# Editing a minibinder against a peptidyl-prolyl isomerase

The target is a peptidyl-prolyl cis-trans isomerase from a Solemya velum gill symbiont.

Target sequence: MSNDINQPPEIITGSIVTMHFSLSLTDGSEAISTFGEEPAHFQMGDGTLMPTLEMVIFGLKQGDKHERILNELESFGPRDSKLVSELPLSDFPDDLQPEPGQIISFSADDGAEAPGEIQSVEDGIVTVDFNHPLAGRDVIFKVEILEVQNGGAM

Starting binder: GKRRVRVMALRRRPGKKNVFEPANWDVAAVDLEVPEDASDAEIRRLARRLLKEAGYDGFLYNPEDQ

The two are predicted to dock like this:
């Protein structure tokens, strides 16, 4: 049975949206993706996307694909300089030679572990960045709308 | 042969909706075993599968950081 040719509902305030999305760095590295897996399912206004990001998908309909580069203010925010630490090289095990670009797991006093990326090693000081890996980066936000439901408040 | 690669794995904290809030993510360094001759594309496919099975929602792999 073929589907009727109707105008599909557009995403508006309060729409229930099912979509695939991905977040990638501008070099093509894909950080987060629902493609090939379960899609996202949410309601416009429920906090899943901040309002400025909801405007990226506002007006799209089933079958629409969209891609937009988000700057840091639209995505994961700027790098927080308070999450960049200088540690003495002597704090590192003898069998680990920190080098810029390396990811190292660090233990907090409470036993929690957090990754840090080595930024530099100079004059016995190791600079480590503990920011979220997407902070301070342009992010490619890609979406594919699978379903839009409007008027289902009742 | 196998070799080890390290990725930055990402998992959303339970009960948190905003995907773009850094504090809503747990971030971990995860070592993965991959075939010795695996290409970057093969590593990304393996990482996606293995990390999803381990409960992560995403990852970053940078071959220059190995």
């Amino acid at each position: 049975m073929s589907n009727d040719i109707n105008q599909p509902p557009e995403i508006i305030t309060g729409s229930i949206v099912t979509m695939h999305f991905s977040l990638s760095l501008t070099d093509g590295s894909e950080a987060i993706s629902t493609f090939g897996e379960e899609p996202a399912h949410f309601q416009m206004g429920d906090g899943t996307l901040m309002p400025t990001l909801e405007m990226v998908i506002f007006g799209l309909k089933q079958g629409d694909k969209h891609e937009r580069i988000l700057n840091e203010l639209e995505s994961f925010g700027p790098r927080d300089s308070k999450l960049v630490s200088e540690l003495p090289l002597s704090d590192f095990p003898d069998d680990l030679q920190p080098e810029p670009g390396q990811i190292i797991s660090f233990s907090a006093d409470d036993g929690a572990e957090a990754p840090g990326e080595i930024q530099s090693v100079e004059d016995g000081i190791v600079t480590v960045d503990f920011n979220h890996p997407l902070a301070g980066r342009d992010v490619i936000f890609k979406v594919e709308i699978l379903e839009v439901q409007n008027g289902g408040a009742m | 042969g196998k070799r080890r690669v390290r990725v930055m794995a990402l998992r959303r904290r339970p009960g948190k909706k905003n995907v773009f809030e850094p504090a809503n993510w747990d971030v971990a360094a995860v070592d993965l075993e991959v075939p010795e001759d695996a290409s970057d594309a093969e590593i990304r496919r393996l990482a996606r599968r293995l990390l999803k099975e381990a409960g992560y929602d995403g990852f970053l792999y940078n071959p220059e950081d190995q």

All structures and effects on binding here are computed, and none has been tested experimentally.

1. W25Y+A29E+L60F scores far below the parent sequence, here the starting binder. No reliable bound pose emerges. In the parent, strand residue W25 rests on target I32, F76 and H132, and L60 on target L25, A31, P133 and L134, while A29 only grazes the surface. Resizing these hydrophobic side chains may spoil the fit, but the edits cannot be separated.

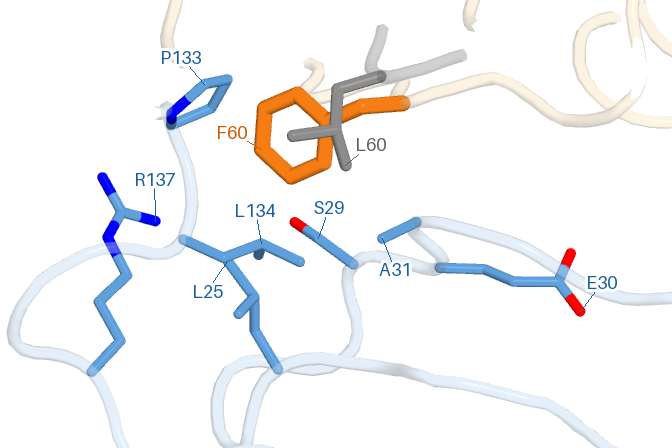
L60F near target L25, A31, P133 and L134, with the old side chain gray, the new one orange and target residues blue. In every panel, a dashed line is a polar contact in that particular model; the text follows the consensus of the predictions, so the two can differ.

2. With L10T+F20M+R48F, predicted affinity is much lower, and the placement is uncertain. The parent's loop residue F20 sits in a largely hydrophobic pocket of target L23, L49, L53, L70, S75, F76 and F141. Its L10 touches target I32 and P133, and helix residue R48 forms salt bridges with target E30 and E37, which phenylalanine cannot do.

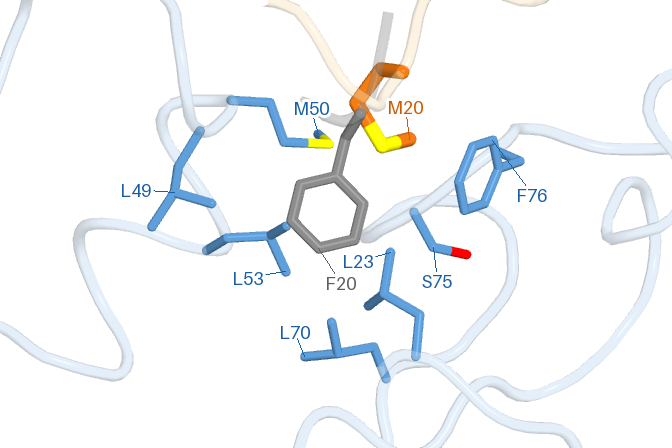
F20M among target L23, L49, L53 and F76.

3. K17G+V19L outperforms the parent in silico. In the binder's loop, L19 keeps valine's contact with target F21 and its backbone hydrogen bond to T48, and also reaches L49. G17 gives up a salt bridge to target D46. The longer hydrophobic side chain plausibly outweighs that loss, though glycine's flexibility could also help. Both edits join the parent sequence.

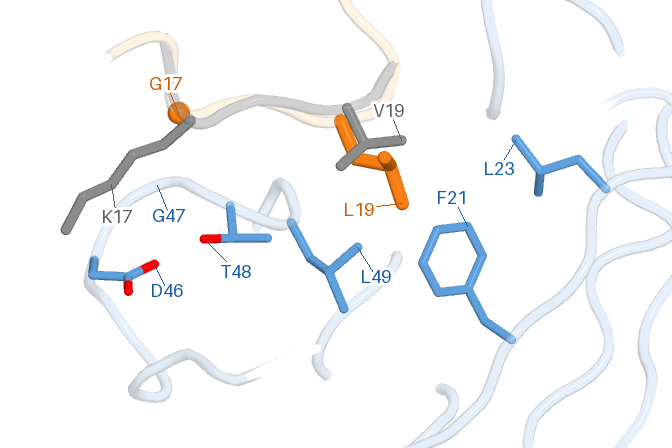
V19L and K17G beside target F21, D46, T48 and L49.

4. Predicted binding is sharply reduced by N18R+A29E+L60F. The parent's N18 lies against target M50, but this candidate has no dependable pose to compare. It shares A29E+L60F with candidate 1, casting suspicion on that pair without singling out either edit.

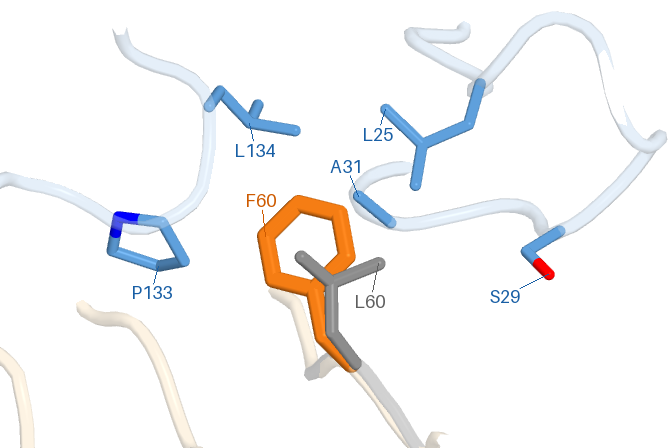
L60F overlaid on the earlier pose, near target L25, A31 and P133.

5. F20L+P22A is far inferior by the score. Leucine touches target M50, L53, S75 and F76, but misses L23, L49, L70 and F141. Alanine keeps proline's contact with target H132 and loses F76, and binder L19's backbone hydrogen bond disappears. An underfilled pocket and a looser loop are likely causes.

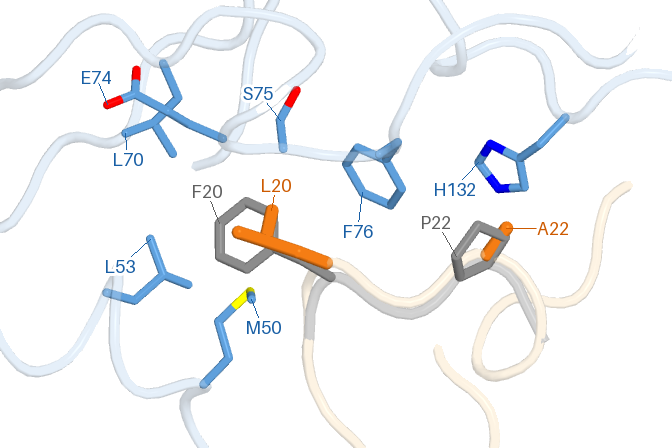
F20L and P22A near target L53, F76 and H132.

6. F20W+L60N underperforms badly in silico, with no trustworthy pose. Tryptophan may be too large for the pocket that holds binder F20, while asparagine brings a polar amide to the hydrophobic patch around target P133 and L134. Either could be responsible.

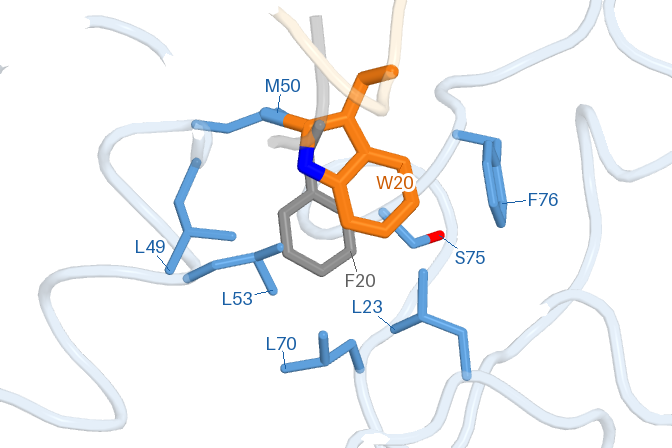
F20W beside target L23, L49, L53 and F76.

7. For N18F+V27K, predicted affinity is far lower and the binding mode unresolved. The parent's strand residue V27 lies against target P115 and P133, whose nonpolar rings offer lysine no charge partner. The effect of a bulky ring at binder position 18, beside target M50, remains unclear.

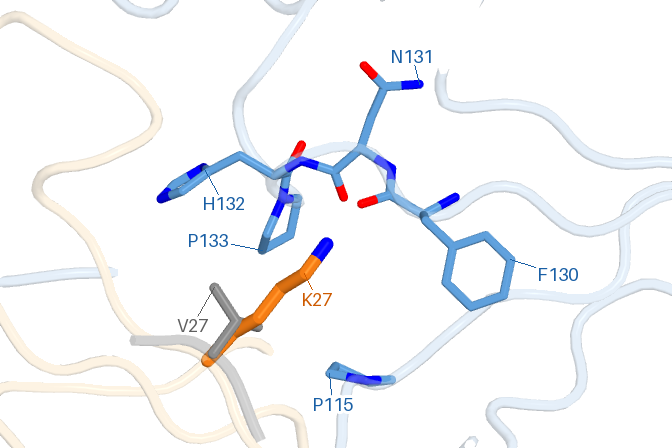
V27K superimposed on the earlier pose, near target P115 and P133.

8. F20M+V27Y+L60M scores well below the parent. M20 occupies the pocket but loses target L49, L70 and F141. Y27 keeps both target prolines, while M60 loses target A31. Binder R6 also lets go of target I103, so the damage may extend beyond the pocket.

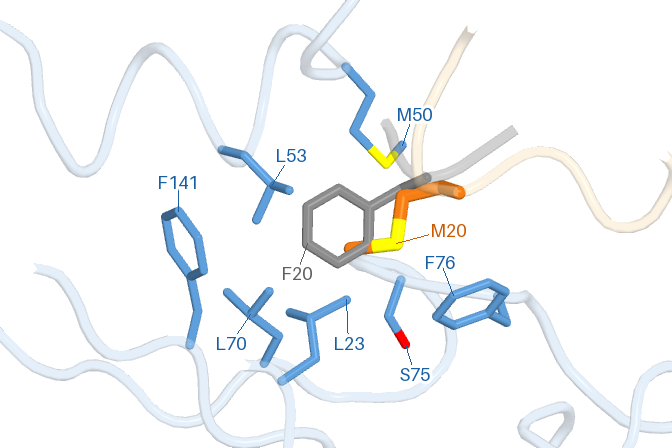
F20M among target L23, L53, S75 and F76.

9. F20Y+K52E+D65M leaves predicted binding greatly reduced, without a credible pose. Tyrosine adds a hydroxyl at a mostly nonpolar pocket, and E52 puts a negative charge where the binder's helix meets target E37. Any benefit from removing D65's charge near target E117 is hidden.

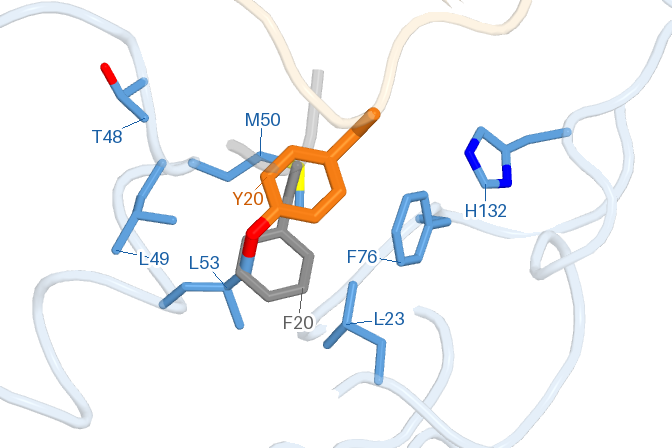
F20Y near target L23, L49, L53 and F76.

10. L19S+A28F is much inferior by the score, and its position on the target is uncertain. Serine is too short and polar to reproduce leucine's packing against target F21 and L49. Phenylalanine may also crowd target P115, which the binder's A28 only brushes.

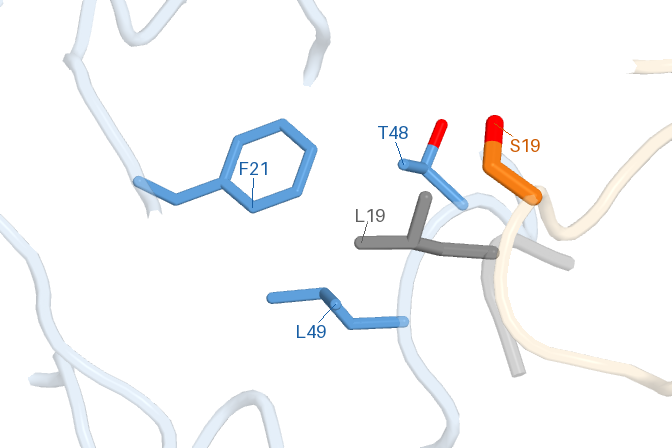
L19S laid onto the earlier pose, near target F21, T48 and L49.

11. F20M+R44S underperforms the parent in silico, though less severely than the other F20M candidates. M20 retains target L23, L53, S75 and F76 but again misses L49, L70 and F141. Helix residue R44 only skims target S29, and serine makes no lasting contact, so losing the phenyl ring is the likelier cause.

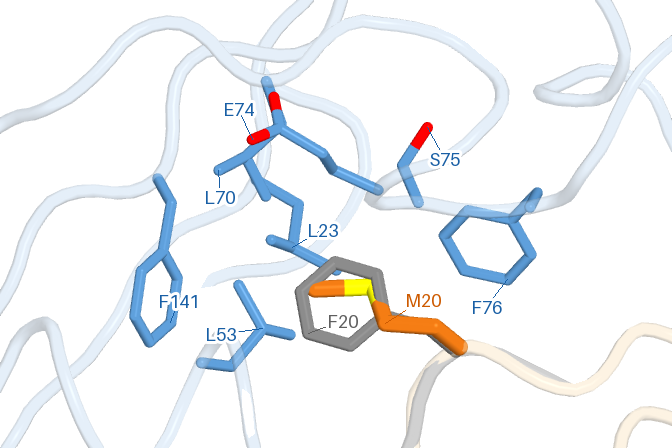
F20M beside target L23, L53, L70 and F141.

12. Predicted affinity is much lower with R12A+F20R. The pose shifts: R20 touches target M50 and F76 and hydrogen-bonds to the S75 backbone, abandoning the pocket's leucines. Binder R6 loses target I103. Position 12 is peripheral before and after, suggesting that the main problem is a charge at the hydrophobic pocket.

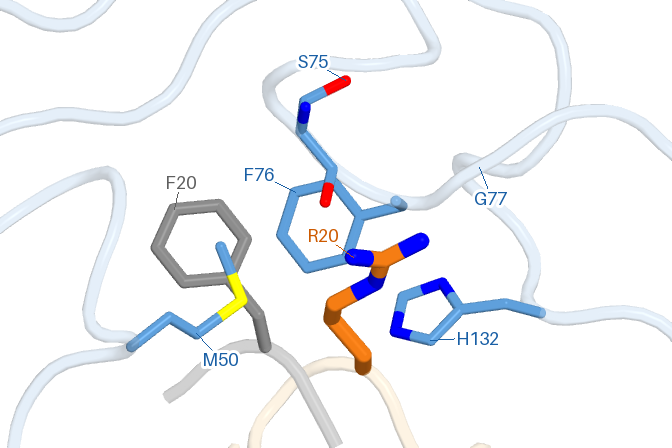
F20R near target M50, S75 and F76, with the old binder laid onto the new pose.

13. R6Y+N18T+D65H scores far below the parent. Y6 lies against target Q102 and I103 but lacks arginine's hydrogen bond to the I103 backbone. T18 keeps target M50, and H65 replaces a likely repulsion with a hydrogen bond to target E117. Losses elsewhere may outweigh that gain: binder L10 leaves target I32 and P133, and F20 loses target L49.

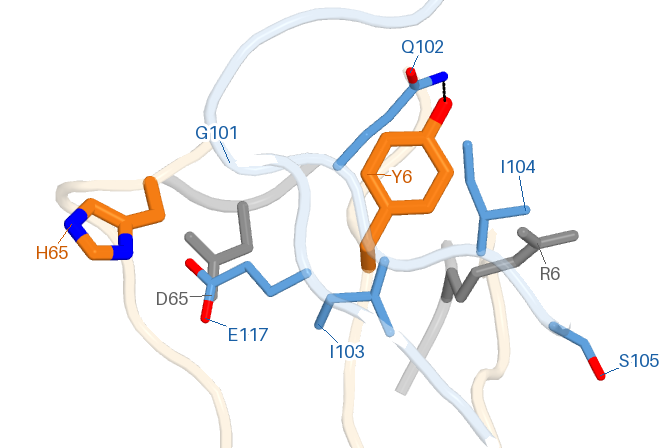
D65H and R6Y near target G101, Q102, I103 and E117.

14. Predicted binding is improved by K52H+L60V+D65T. H52 hydrogen-bonds to target E37, which the parent's lysine only rests against. T65 removes the negative charge near target E117 and hydrogen-bonds to the G101 backbone. V60 keeps only target P133, which binder M8 now touches too. The polar changes offer a plausible explanation, though none is tested alone. All three edits enter the parent sequence.

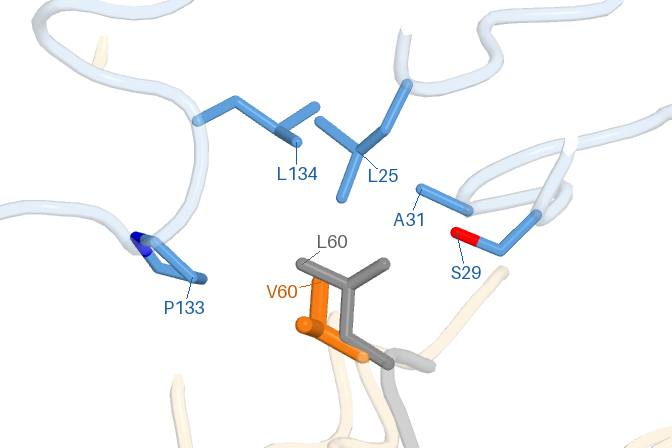
L60V near target L25, A31, P133 and L134.

15. L10E+N18L underperforms the new parent by a wide margin in silico, with no reliable pose. Binder L10 normally nestles against target I32, H132 and P133, where burying a carboxylate is probably costly. Leucine's effect at position 18 cannot be separated from this.

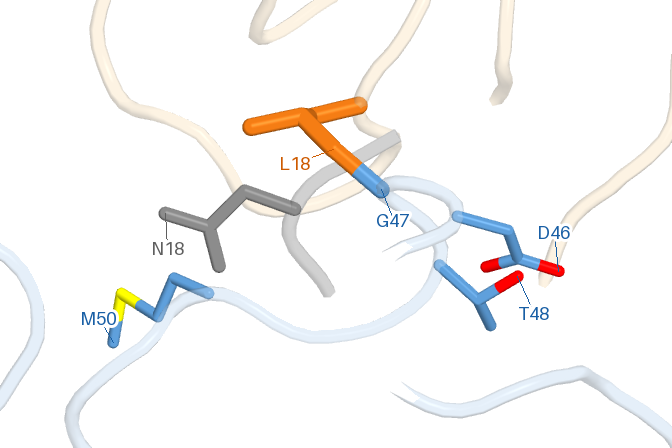
N18L near target G47, T48 and M50.

16. N18L+L19M has far lower predicted affinity. L18 still touches target M50. M19 keeps target F21 but trades L49 for L23 and loses the backbone hydrogen bond to T48. Binder F59 loses its backbone bond to target A31 as well. Even hydrophobic replacements, it seems, can disturb how this loop seats the binder.

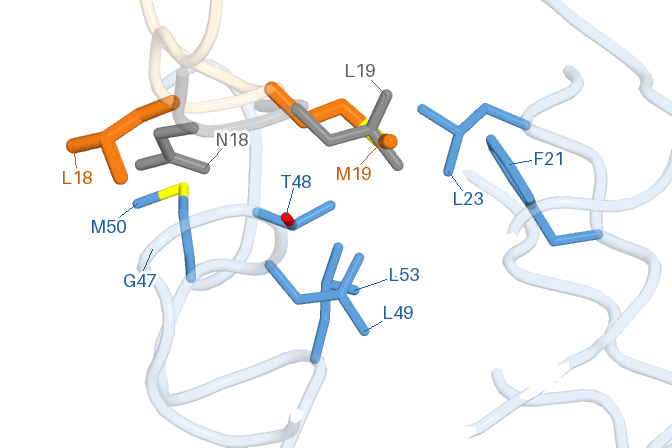
L19M and N18L beside target F21, L23, T48 and M50.

17. N18Y+A29F+F59Y is markedly inferior by the score, and no convincing pose is found. New rings may crowd target M50 and the surface near I103, S105 and P115, which binder A29 grazes. Tyrosine could in principle keep F59's backbone bond to target A31. The contacts do not identify a cause.

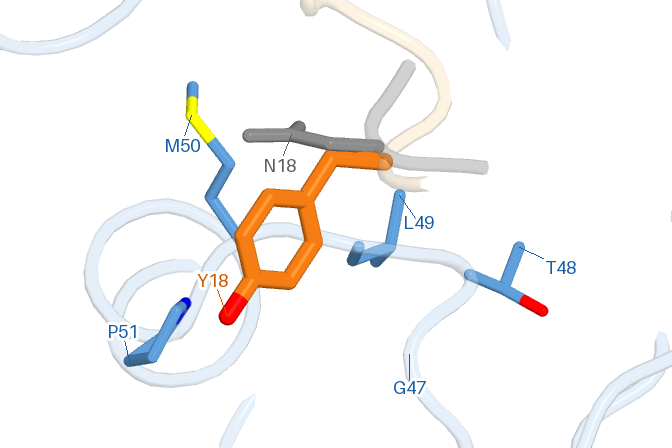
N18Y near target T48, M50 and P51.

18. L10A+K16Q+V60L leaves predicted binding heavily reduced and the pose uncertain. Binder K16 only brushes target H41 and D46, and leucine at position 60 is tolerated in earlier parents. That points tentatively to L10A, which removes most of the side chain resting on target I32, H132 and P133.

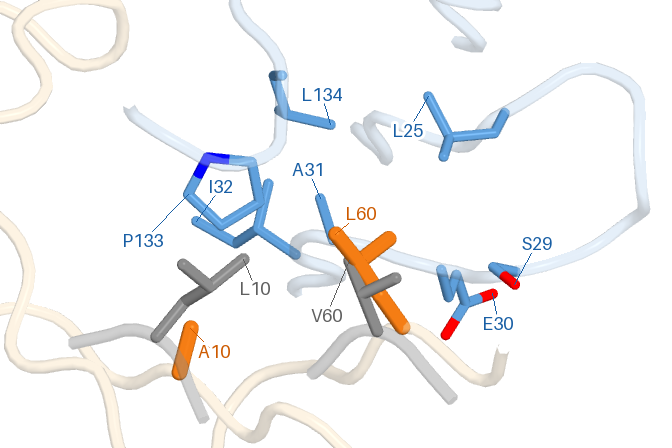
V60L and L10A near target L25, I32, P133 and L134.

The best design overall is candidate 14. It carries K17G+V19L+K52H+L60V+D65T, scores above the starting binder and has a confidently predicted interface.

Final binder: GKRRVRVMALRRRPGKGNLFEPANWDVAAVDLEVPEDASDAEIRRLARRLLHEAGYDGFVYNPETQ

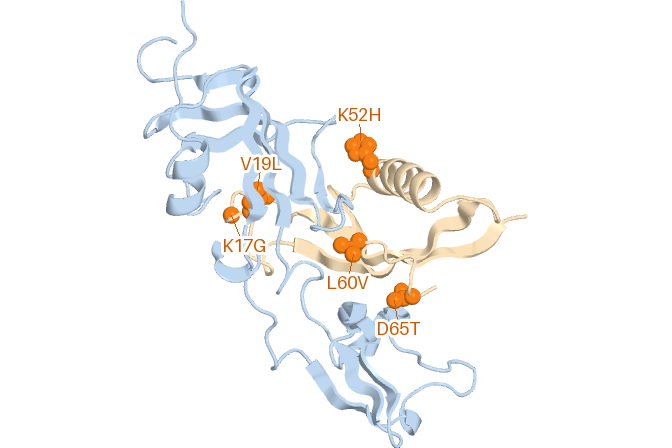
The final complex, with the target pale blue, the binder pale orange and side chains that differ from the start as orange spheres.

The predictions favor phenylalanine at binder position 20, filling the pocket around target L23, L49, L53, L70, F76 and F141. Every candidate with a smaller, larger or more polar replacement scores lower, although each also carries other edits. Next door, they favor L19 against target F21 and L49, with its backbone bonded to T48. Binder M8, L10, P22, W25, V27 and V60 supply further nonpolar contact across target I32, F76, I103, P115, H132 and P133.

Around this core, the favored design uses hydrogen-bond donors: R6 to the backbone of target I103, T65 to that of G101, H52 to target E37, and R48 in a salt bridge with target E30. Binder F59 pairs its backbone with target A31.

The predictions argue against charges on the hydrophobic patches, acidic residues facing target E37 or E117, and shrinking binder L10 or L19. Binder N18 and A29 also look best left alone, though that evidence comes entirely from combined edits.